Researcher: Which surface of the target does this antibody Fv cover?

Modeller: The target is a DUF433 domain-containing protein, and the Fv covers a patch of helices and adjoining loops. The helices present methionines and a tyrosine among glutamates, while the loops present arginines, a lysine and a histidine.

Researcher: The target sequence is: MIELTVKVLEFNCLCMVDVVVDEDVRHGKPIIEGTRVTVEEVLGMLEAGMEFDEIKSEYGVEKEGVQAAVRYASSFMKGEKTGSLA

The starting Fv is: VH: EVQLVESGGGLVQPGRSLRLSCTASGFYFRFSDMSWVRQAPGKGLEWVAEIERPDDDAHTEYAESVKGRFTISRDDSKSIVYLQMNSLRTEDTALYYCTRDKYIYVREEGLFNASLDVWGKGTTVTVSS VL: DIQMTQSPSSVSASVGDRVTITCRASQSIYSLLNWYQQKPGKAPKLLIYAASNLQSGVPSRFSGSGSGTDFTLTISSLQPEDFASYFCQQGLDLPLTFGGGTKVEME

The predicted pose of the binder on its target:
């Protein structure tokens, strides 16, 4: 009973992906945790029309990592007036 | 279909120059680091140079044997990688391959593994008197 | 630079044989080793990355193992199309370095 509960919680936690900075990877740009793919590149892949399956198979970024990149990028939009949009 | 096609090889005298080209297709070139690898006749493989994607300012690295003589560059608008080879020597004689570099996170190690997942057919450079 | 040593330099084998090729690194490369197949007159083809992971489209008769300094490529049942040269390559640091190759040829 306790073992099943712990495994379910661990599994759910392992689905969480974050954006990290590692000065030794991609010259310190924000990357998807566990990859060499920057947030900027994930946005570029989406802009180019790449599907989630292609992003995963070619670049190693899971759907959760794509969502993390979008979430990271949108945080800059939420706190700013539209000086750059105007 | 992912494809790399090299050209520009030939027969040249020592001290002369050549420029190799590698045309990429079937993948998003701007998101890929690229390398040149050479293979002398009857010999093994030698990595020559790497160029990072434009988002990393196209930073370059070179094997010590070619540093100062060879220059790797890229034109992302044309999806082409170049290798400018100056002051050629007889030991530069080889079949030159263009490769796509792939860095995969190895979770158990906390490190990235660099592999060469796509290769062109190669272009032959012969440096001879 | 990390030196890679392959053995044997050649293997004579028959279709159906189990073939084992070894690769040794001059220092620990953890599990960061790749294997390539090269047929005469052709470019190398990635078979295995990070010691044991099969590249897409590679038959399951190929397998890799090892970590640290000692690595093995195994072909469980040799097929006619497997007569080729095989190279290991360390993926830890630049310059990327390759083993000297192993030629698998028909007995």
């Amino acid at each position: 009973m306790i073992e099943l509960t712990v495994k379910v919680l661990e599994f759910n936690c392992l689905c969480m992906v974050d954006v990290v900075v590692d000065e030794d990877v991609r010259h310190g740009k924000p990357i998807i945790e566990g990859t060499r793919v920057t947030v900027e590149e994930v946005l570029g892949m989406l802009e180019a029309g790449m599907e989630f399956d292609e992003i995963k198979s070619e670049y190693g970024v899971e759907k959760e990592g794509v969502q993390a990149a979008v979430r990271y990028a949108s945080s800059f939009m939420k706190g700013e007036k539209t000086g750059s949009l105007a | 279909e992912v494809q790399l096609v090299e050209s520009g090889g030939g027969l040249v005298q020592p001290g002369r120059s050549l420029r190799l080209s590698c045309t990429a297709s079937g993948f998003y070139f701007r998101f890929s680091d690229m390398s040149w690898v050479r293979q002398a006749p009857g010999k093994g493989l030698e990595w020559v140079a790497e160029i990072e994607r434009p988002d990393d300012d196209a930073h370059t690295e070179y094997a010590e044997s070619v540093k100062g003589r060879f220059t790797i560059s890229r034109d992302d608008s044309k999806s082409i990688v170049y290798l400018q080879m100056n002051s050629l020597r007889t030991e530069d004689t080889a079949l030159y391959y263009c490769t796509r570099d792939k860095y995969i996170y190895v979770r158990e190690e906390g490190l990235f593994n660099a592999s060469l997942d796509v290769w062109g057919k190669g272009t032959t450079v012969t440096v001879s008197s | 630079d990390i030196q890679m040593t392959q053995s044997p330099s050649s293997v004579s084998a028959s279709v159906g044989d189990r073939v084992t090729i070894t690769c040794r690194a001059s220092q620990s490369i953890y599990s960061l080793l790749n294997w390539y197949q090269q047929k005469p007159g052709k470019a190398p083809k990635l078979l295995i990355y990070a010691a044991s992971n099969l590249q897409s489209g590679v038959p399951s008769r190929f397998s890799g193992s090892g970590s640290g300094t000692d690595f093995t490529l195994t072909i469980s049942s040799l097929q006619p199309e497997d007569f080729a040269s095989y190279f290991c390559q360390q993926g830890l640091d630049l310059p990327l370095t390759f083993g000297g190759g192993t030629k698998v040829e028909m007995e």

Modeller: I mark binder residues HC for the heavy chain or LC for the light, and number each chain sequentially, without an antibody numbering scheme. All structures and binding outcomes here are computed, so experiments might show something different. Each variant is compared with the parent sequence, meaning the best design up to that point.

Researcher: Label HC R53Q+H59N, in CDR-H2, as a gain, a loss or neutral for binding.

Modeller: A predicted loss. In the parent sequence, HC R53 forms a salt bridge with target E41, though it lies near the positive target R26 and R36. HC H59 rests against target H27 and hydrogen-bonds to it. The shorter, neutral amides may fail to replace these contacts, but the variant has no reliable bound structure, and neither substitution can be blamed alone.

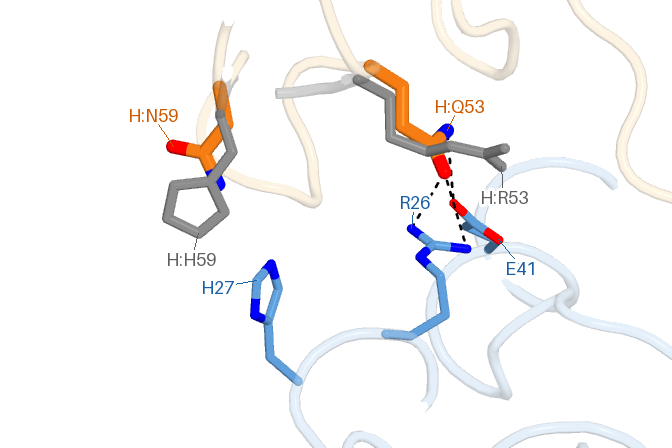
HC R53Q+H59N beside target R26, H27 and E41, with old side chains gray, new ones orange and target residues blue. Throughout, dashed lines are the polar contacts of just the one model drawn; the text follows the consensus of the predictions, so the two can differ.

Researcher: What is the expected outcome of HC F31A, in CDR-H1?

Modeller: Binding is likely impaired. The HC F31 ring lies against target E41, G44, M45, M50 and Y59, a largely nonpolar patch on the helices. Where alanine would sit is uncertain, but its methyl group probably leaves much of that surface uncovered.

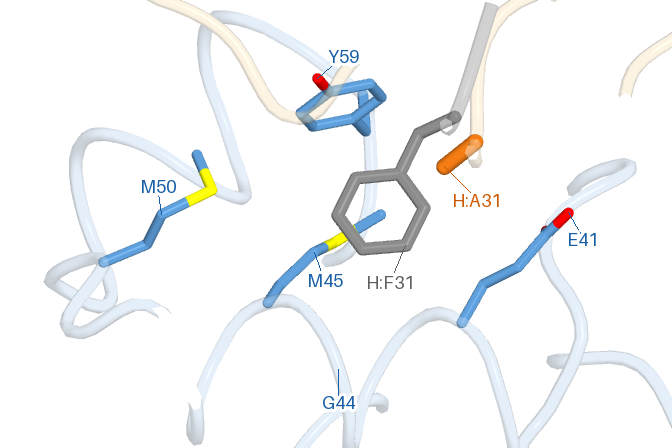
HC F31A with target E41, G44, M45, M50 and Y59.

Researcher: Predict the consequence of HC D33W+R53W for target engagement.

Modeller: Probably weaker engagement. HC D33 in CDR-H1 pairs with target R36, as HC R53 does with target E41. Tryptophans can make neither salt bridge, and their bulk may be hard to accommodate. That is an inference about the pair, since the new rings cannot be placed with confidence.

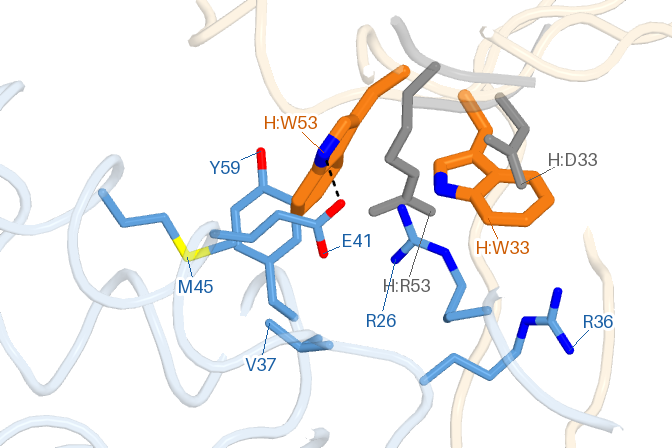
HC D33W+R53W with target R26, R36, V37, E41, M45 and Y59.

Researcher: Is HC E52Q, in CDR-H2, predicted to bind more strongly?

Modeller: No, it is predicted to bind more weakly. HC E52 hydrogen-bonds to target H27. Glutamine has almost the same shape and can also hydrogen-bond, which suggests that the negative charge matters beside these basic target loops. The variant's geometry remains uncertain, and the starting design is still the parent sequence.

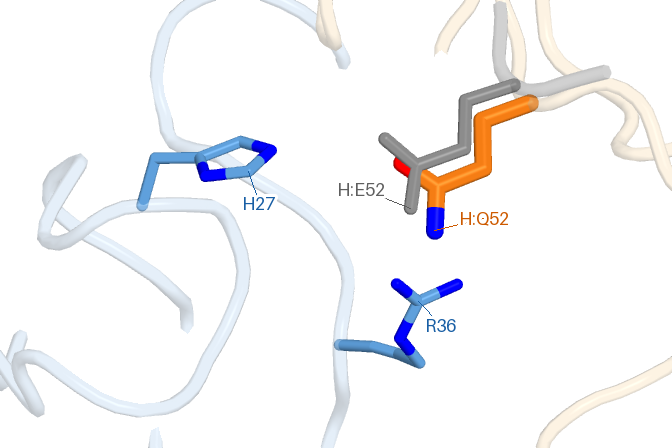
HC E52Q with target H27 and R36.

Researcher: Is HC S32R+R53P a gain, a loss or neutral?

Modeller: A predicted gain, and both substitutions are carried forward. HC S32 in CDR-H1 has no lasting contact, whereas arginine reaches target E58 for a salt bridge and lies along target Y59. HC P53 gives up the bridge to target E41 but still touches target R26, and it removes a positive charge from beside target R26 and R36. HC Y28 also picks up contact with target E54. The new salt bridge, reduced repulsion or both could be responsible.

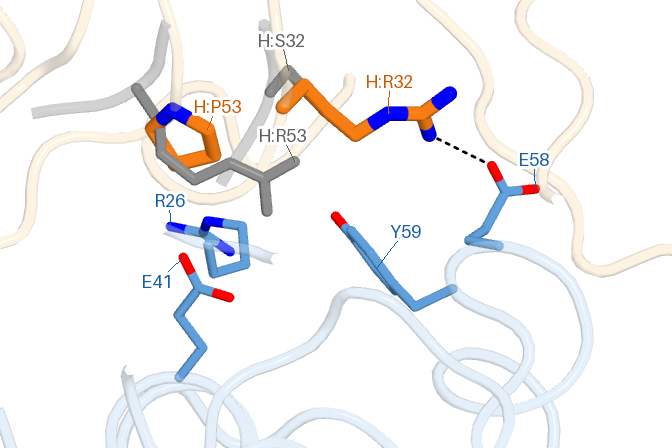
HC S32R+R53P with target R26, E41, E58 and Y59.

Researcher: Report the expected outcome of HC I104A, in CDR-H3, relative to the new parent sequence.

Modeller: Likely comparable. Neither isoleucine nor alanine holds a steady contact with the target in this background, so trimming the side chain seems to cost little. HC I104 stays.

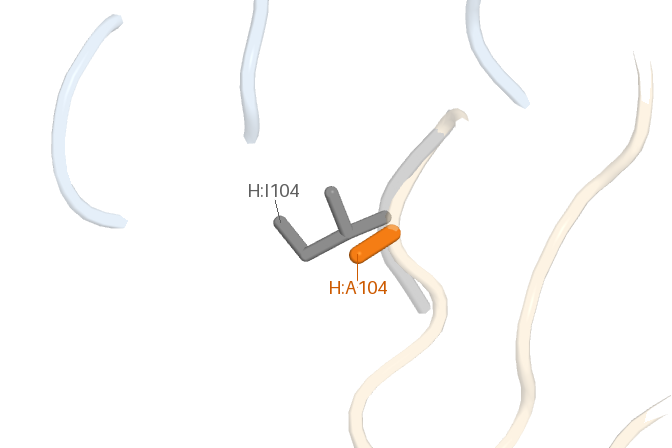
HC I104A, with no target residue near enough to be drawn.

Researcher: What would HC E52L+D55E, both in CDR-H2, do to engagement?

Modeller: Probably weaken it greatly. HC E52 now forms salt bridges with target R26 and R36 alongside its hydrogen bond to target H27, and leucine can supply none of these. HC D55 holds target K29 through a salt bridge and a backbone hydrogen bond. Glutamate keeps that charge but lengthens the side chain near the acidic target E40. Either change could hurt, and there is no dependable pose to consult.

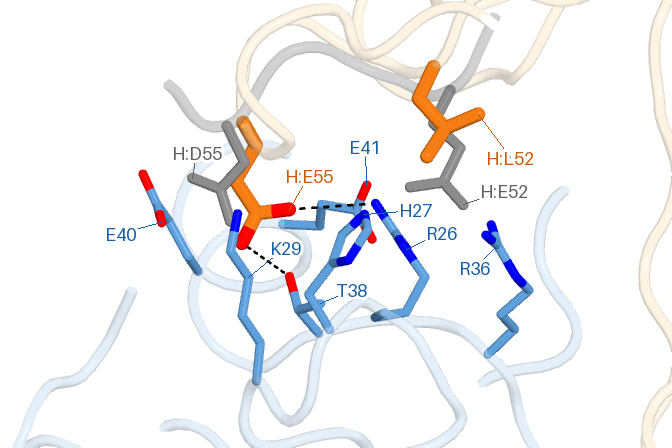
HC E52L+D55E with target residues including R26, H27, K29, R36 and E40.

Researcher: Is HC Y28H+D57P expected to bind more strongly?

Modeller: Yes, far more strongly by prediction, and both join the parent sequence. In CDR-H1, HC Y28 touches target A48, M50 and E54, while histidine retains only target M50. In CDR-H2, HC D57 grazes target K29, and proline makes no stable contact. These contacts do not explain the gain. Proline might stiffen its loop in a useful shape, but the two effects cannot be separated.

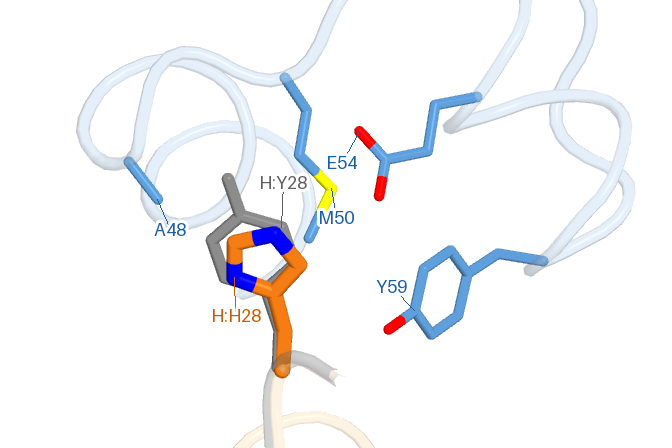
HC Y28H with target A48, M50, E54 and Y59.

Researcher: How would you label HC F31P+D55I: gain, loss or neutral?

Modeller: A large predicted loss. Proline takes the aromatic ring off the helical patch and constrains the CDR-H1 backbone, while isoleucine removes the charge that pairs with target K29. Both are plausible costs, though the bound arrangement is unresolved.

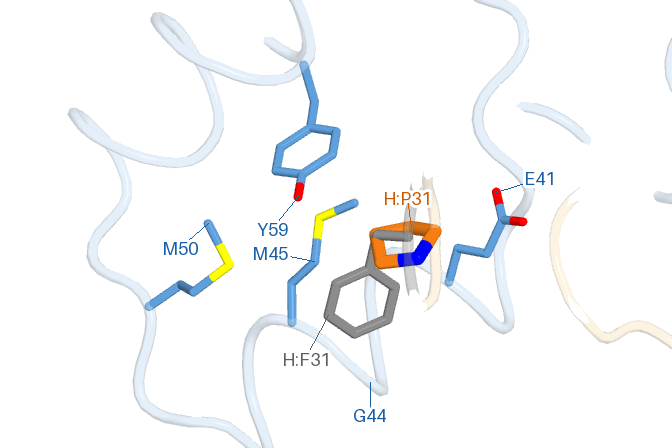
HC F31P with target E41, G44, M45, M50 and Y59.

Researcher: What outcome do you expect for HC F31L?

Modeller: Binding is likely to be severely impaired. Leucine is hydrophobic, but smaller than phenylalanine and without its flat face. No trustworthy pose emerges, so I can only infer that the surface around target G44, M45 and Y59 needs the ring's shape as well as its nonpolar character.

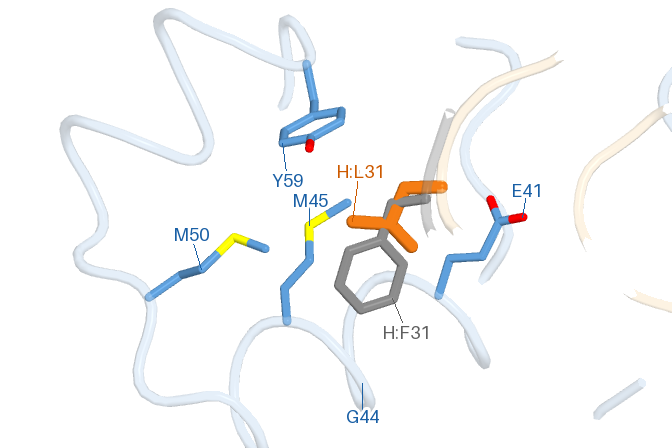
HC F31L with target E41, G44, M45, M50 and Y59.

Researcher: Predict how HC R30Y+F31Y affects engagement.

Modeller: It is probably weaker. HC R30 forms a salt bridge with target E47, and the tyrosine replacing it finds no steady partner. HC Y31 keeps the phenylalanine's packing and adds hydrogen bonds to the backbone of target G44 and M45. The lost bridge may outweigh them, or burying a hydroxyl may cost more than they return. Extra hydrogen bonds do not guarantee a better design.

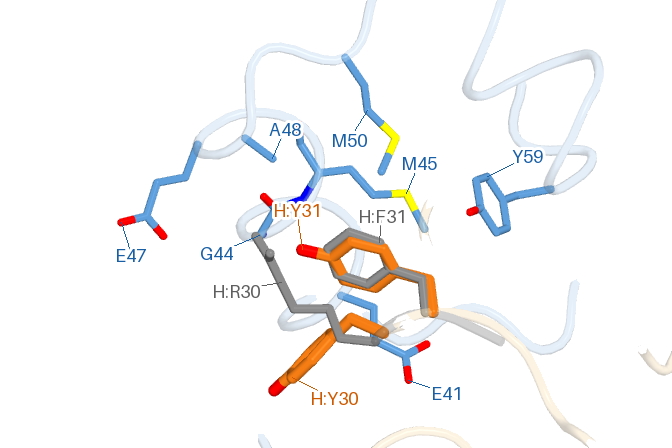
HC R30Y+F31Y with target residues including G44, M45, E47, M50 and Y59.

Researcher: Is HC A114H, in CDR-H3, predicted to bind more strongly?

Modeller: Yes, the prediction is for stronger binding, and it enters the parent sequence. Neither alanine nor histidine touches the target consistently, so direct contacts offer no explanation. An effect on the shape of CDR-H3 is one possibility.

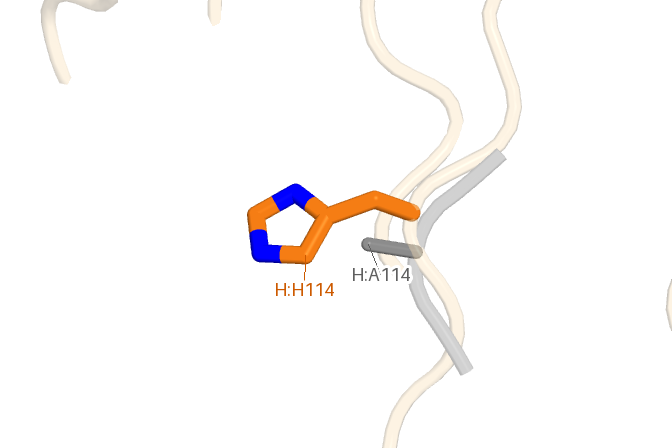
HC A114H, with no target residue close enough to appear.

Researcher: Classify HC H59L+Y103Q as a gain, a loss or neutral.

Modeller: A large computed loss. HC L59 still leans on target H27 but cannot hydrogen-bond to it, and HC E52 loses its own bond to that histidine. In CDR-H3, HC Q103 keeps the tyrosine's contact with target R36 and adds a hydrogen bond. The cost may lie in the broken polar network around target H27, in removing an aromatic face from the arginine, or in both.

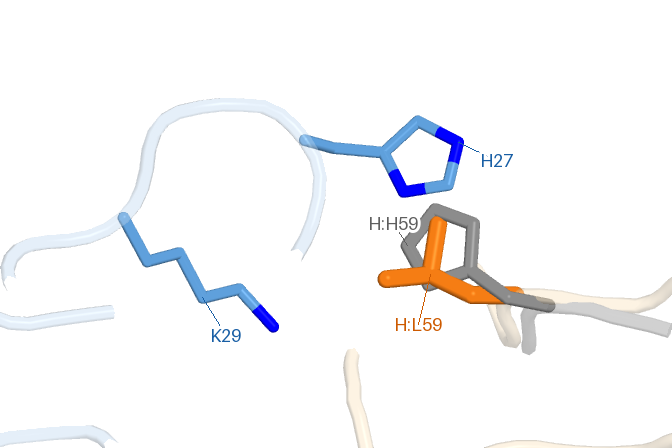
HC H59L with target H27 and K29.

Researcher: Give the expected outcome of HC Y105Q, in CDR-H3.

Modeller: Likely improved, and it is carried forward. Tyrosine sits against target G34, whereas glutamine lies on target T35 and hydrogen-bonds to the backbone of target G60. HC K102 gains a hydrogen bond to the backbone of target S57, and HC I104 now meets target Y59, although HC P53 leaves target R26. The slimmer, flexible side chain may let CDR-H3 settle more closely on the target.

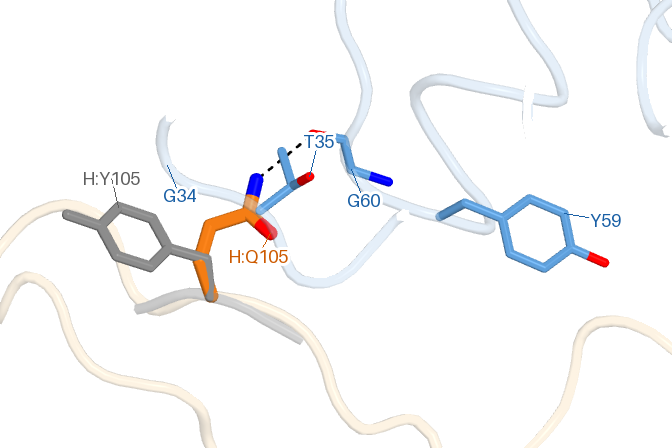
HC Y105Q with target G34, T35, Y59 and G60.

Researcher: What consequence does HC R107K, in the same loop, have for engagement?

Modeller: Probably no change, so the arginine stays. HC R107 only brushes target E62, and lysine has no persistent contact, while HC Q105 adds packing against target G60. Exchanging one positive side chain for another at the rim seems to matter little.

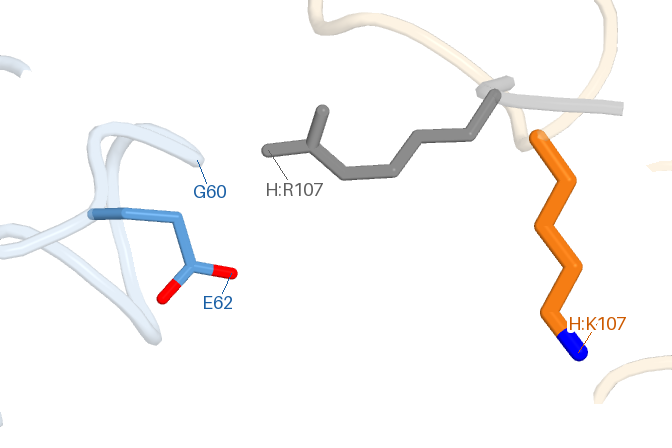
HC R107K with target G60 and E62.

Researcher: Is HC Y103D+R107L predicted to bind more strongly?

Modeller: No, it is predicted to bind far more weakly. HC D103 loses the tyrosine's packing on target R36 and only skims target Y59, while HC L107 trades a glancing contact with target E62 for packing on target G34. HC R100 loses its salt bridge to target E58, HC K102 its bond to target S57, and HC E52 its packing on target H27. New contacts, including a bridge from HC D33 to target R36, apparently fail to compensate. The pair seems to shift the whole interface.

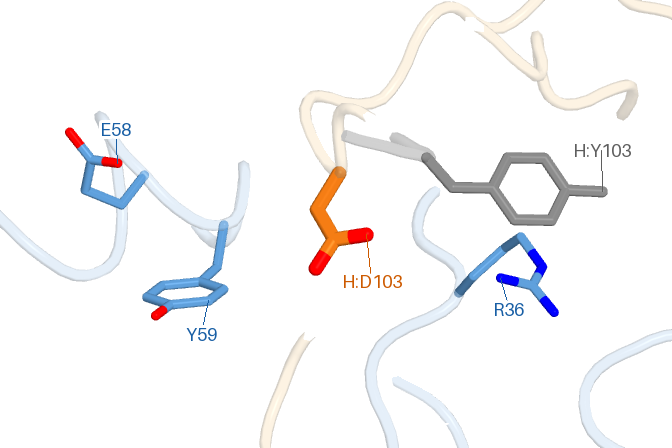
HC Y103D with target R36, E58 and Y59.

Researcher: Gain, loss or neutral for HC F31S?

Modeller: A large predicted loss. Of the patch that phenylalanine covers, serine reaches only target E41. Nearby, HC H28 leaves target M50, and HC R30 loses a hydrogen bond to the backbone of target G44. CDR-H2 gains contacts with target R26 and K29, but HC E52 loses its bridge to target R26. The ring probably both covers the patch and holds its neighbors in place.

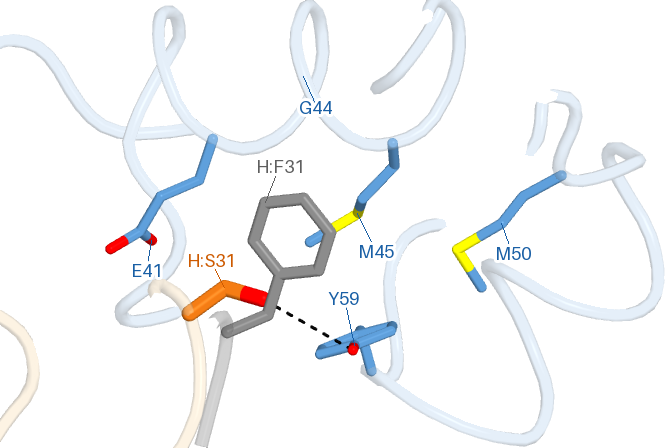
HC F31S with target E41, G44, M45, M50 and Y59.

Researcher: Which design ranks best overall?

Modeller: The one carrying HC Y28H+S32R+R53P+D57P+Y105Q+A114H, with the LC unchanged. It is predicted to bind far better than the start, and its interface is modelled with confidence.

Its sequence is: VH: EVQLVESGGGLVQPGRSLRLSCTASGFHFRFRDMSWVRQAPGKGLEWVAEIEPPDDPAHTEYAESVKGRFTISRDDSKSIVYLQMNSLRTEDTALYYCTRDKYIQVREEGLFNHSLDVWGKGTTVTVSS VL: DIQMTQSPSSVSASVGDRVTITCRASQSIYSLLNWYQQKPGKAPKLLIYAASNLQSGVPSRFSGSGSGTDFTLTISSLQPEDFASYFCQQGLDLPLTFGGGTKVEME

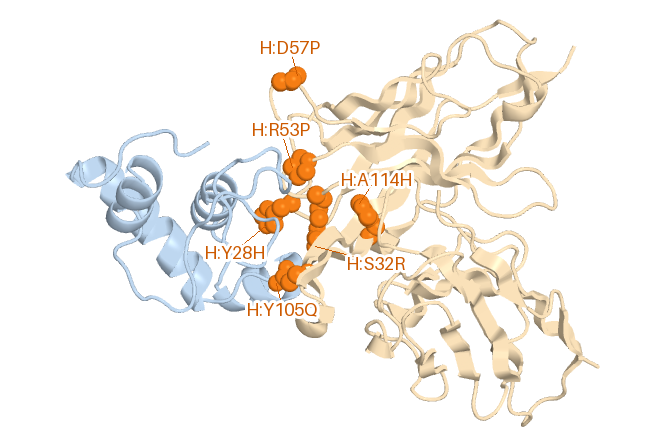
The whole final complex, with the target pale blue, the binder pale orange and side chains that differ from the start as orange spheres.

Researcher: What does this target want from a binder?

Modeller: On the helices, the predictions favor phenylalanine at HC 31, covering target G44, M45, M50 and Y59. Beside it, they favor positive side chains, HC R32 and R100, paired with target E58.

The basic loops suit acids and hydrogen-bonding partners: HC E52 for target R26, H27 and R36, HC D55 for target K29, and HC H59 for target H27. The aromatic HC Y103 and F112 lie against target R36, and glutamine at HC 105 reaches the target backbone. Single substitutions support HC F31, E52 and Q105, as well as H114, which makes no steady contact. The rest, including HC H28, P53 and P57, depends on paired substitutions or modelled contacts alone.

The predictions disfavor small or aliphatic residues at HC 31 and loss of the negative charge at HC 52. With less certainty about the cause, they also argue against losing the acid at HC 55, the histidine at HC 59 or the ring at HC 103.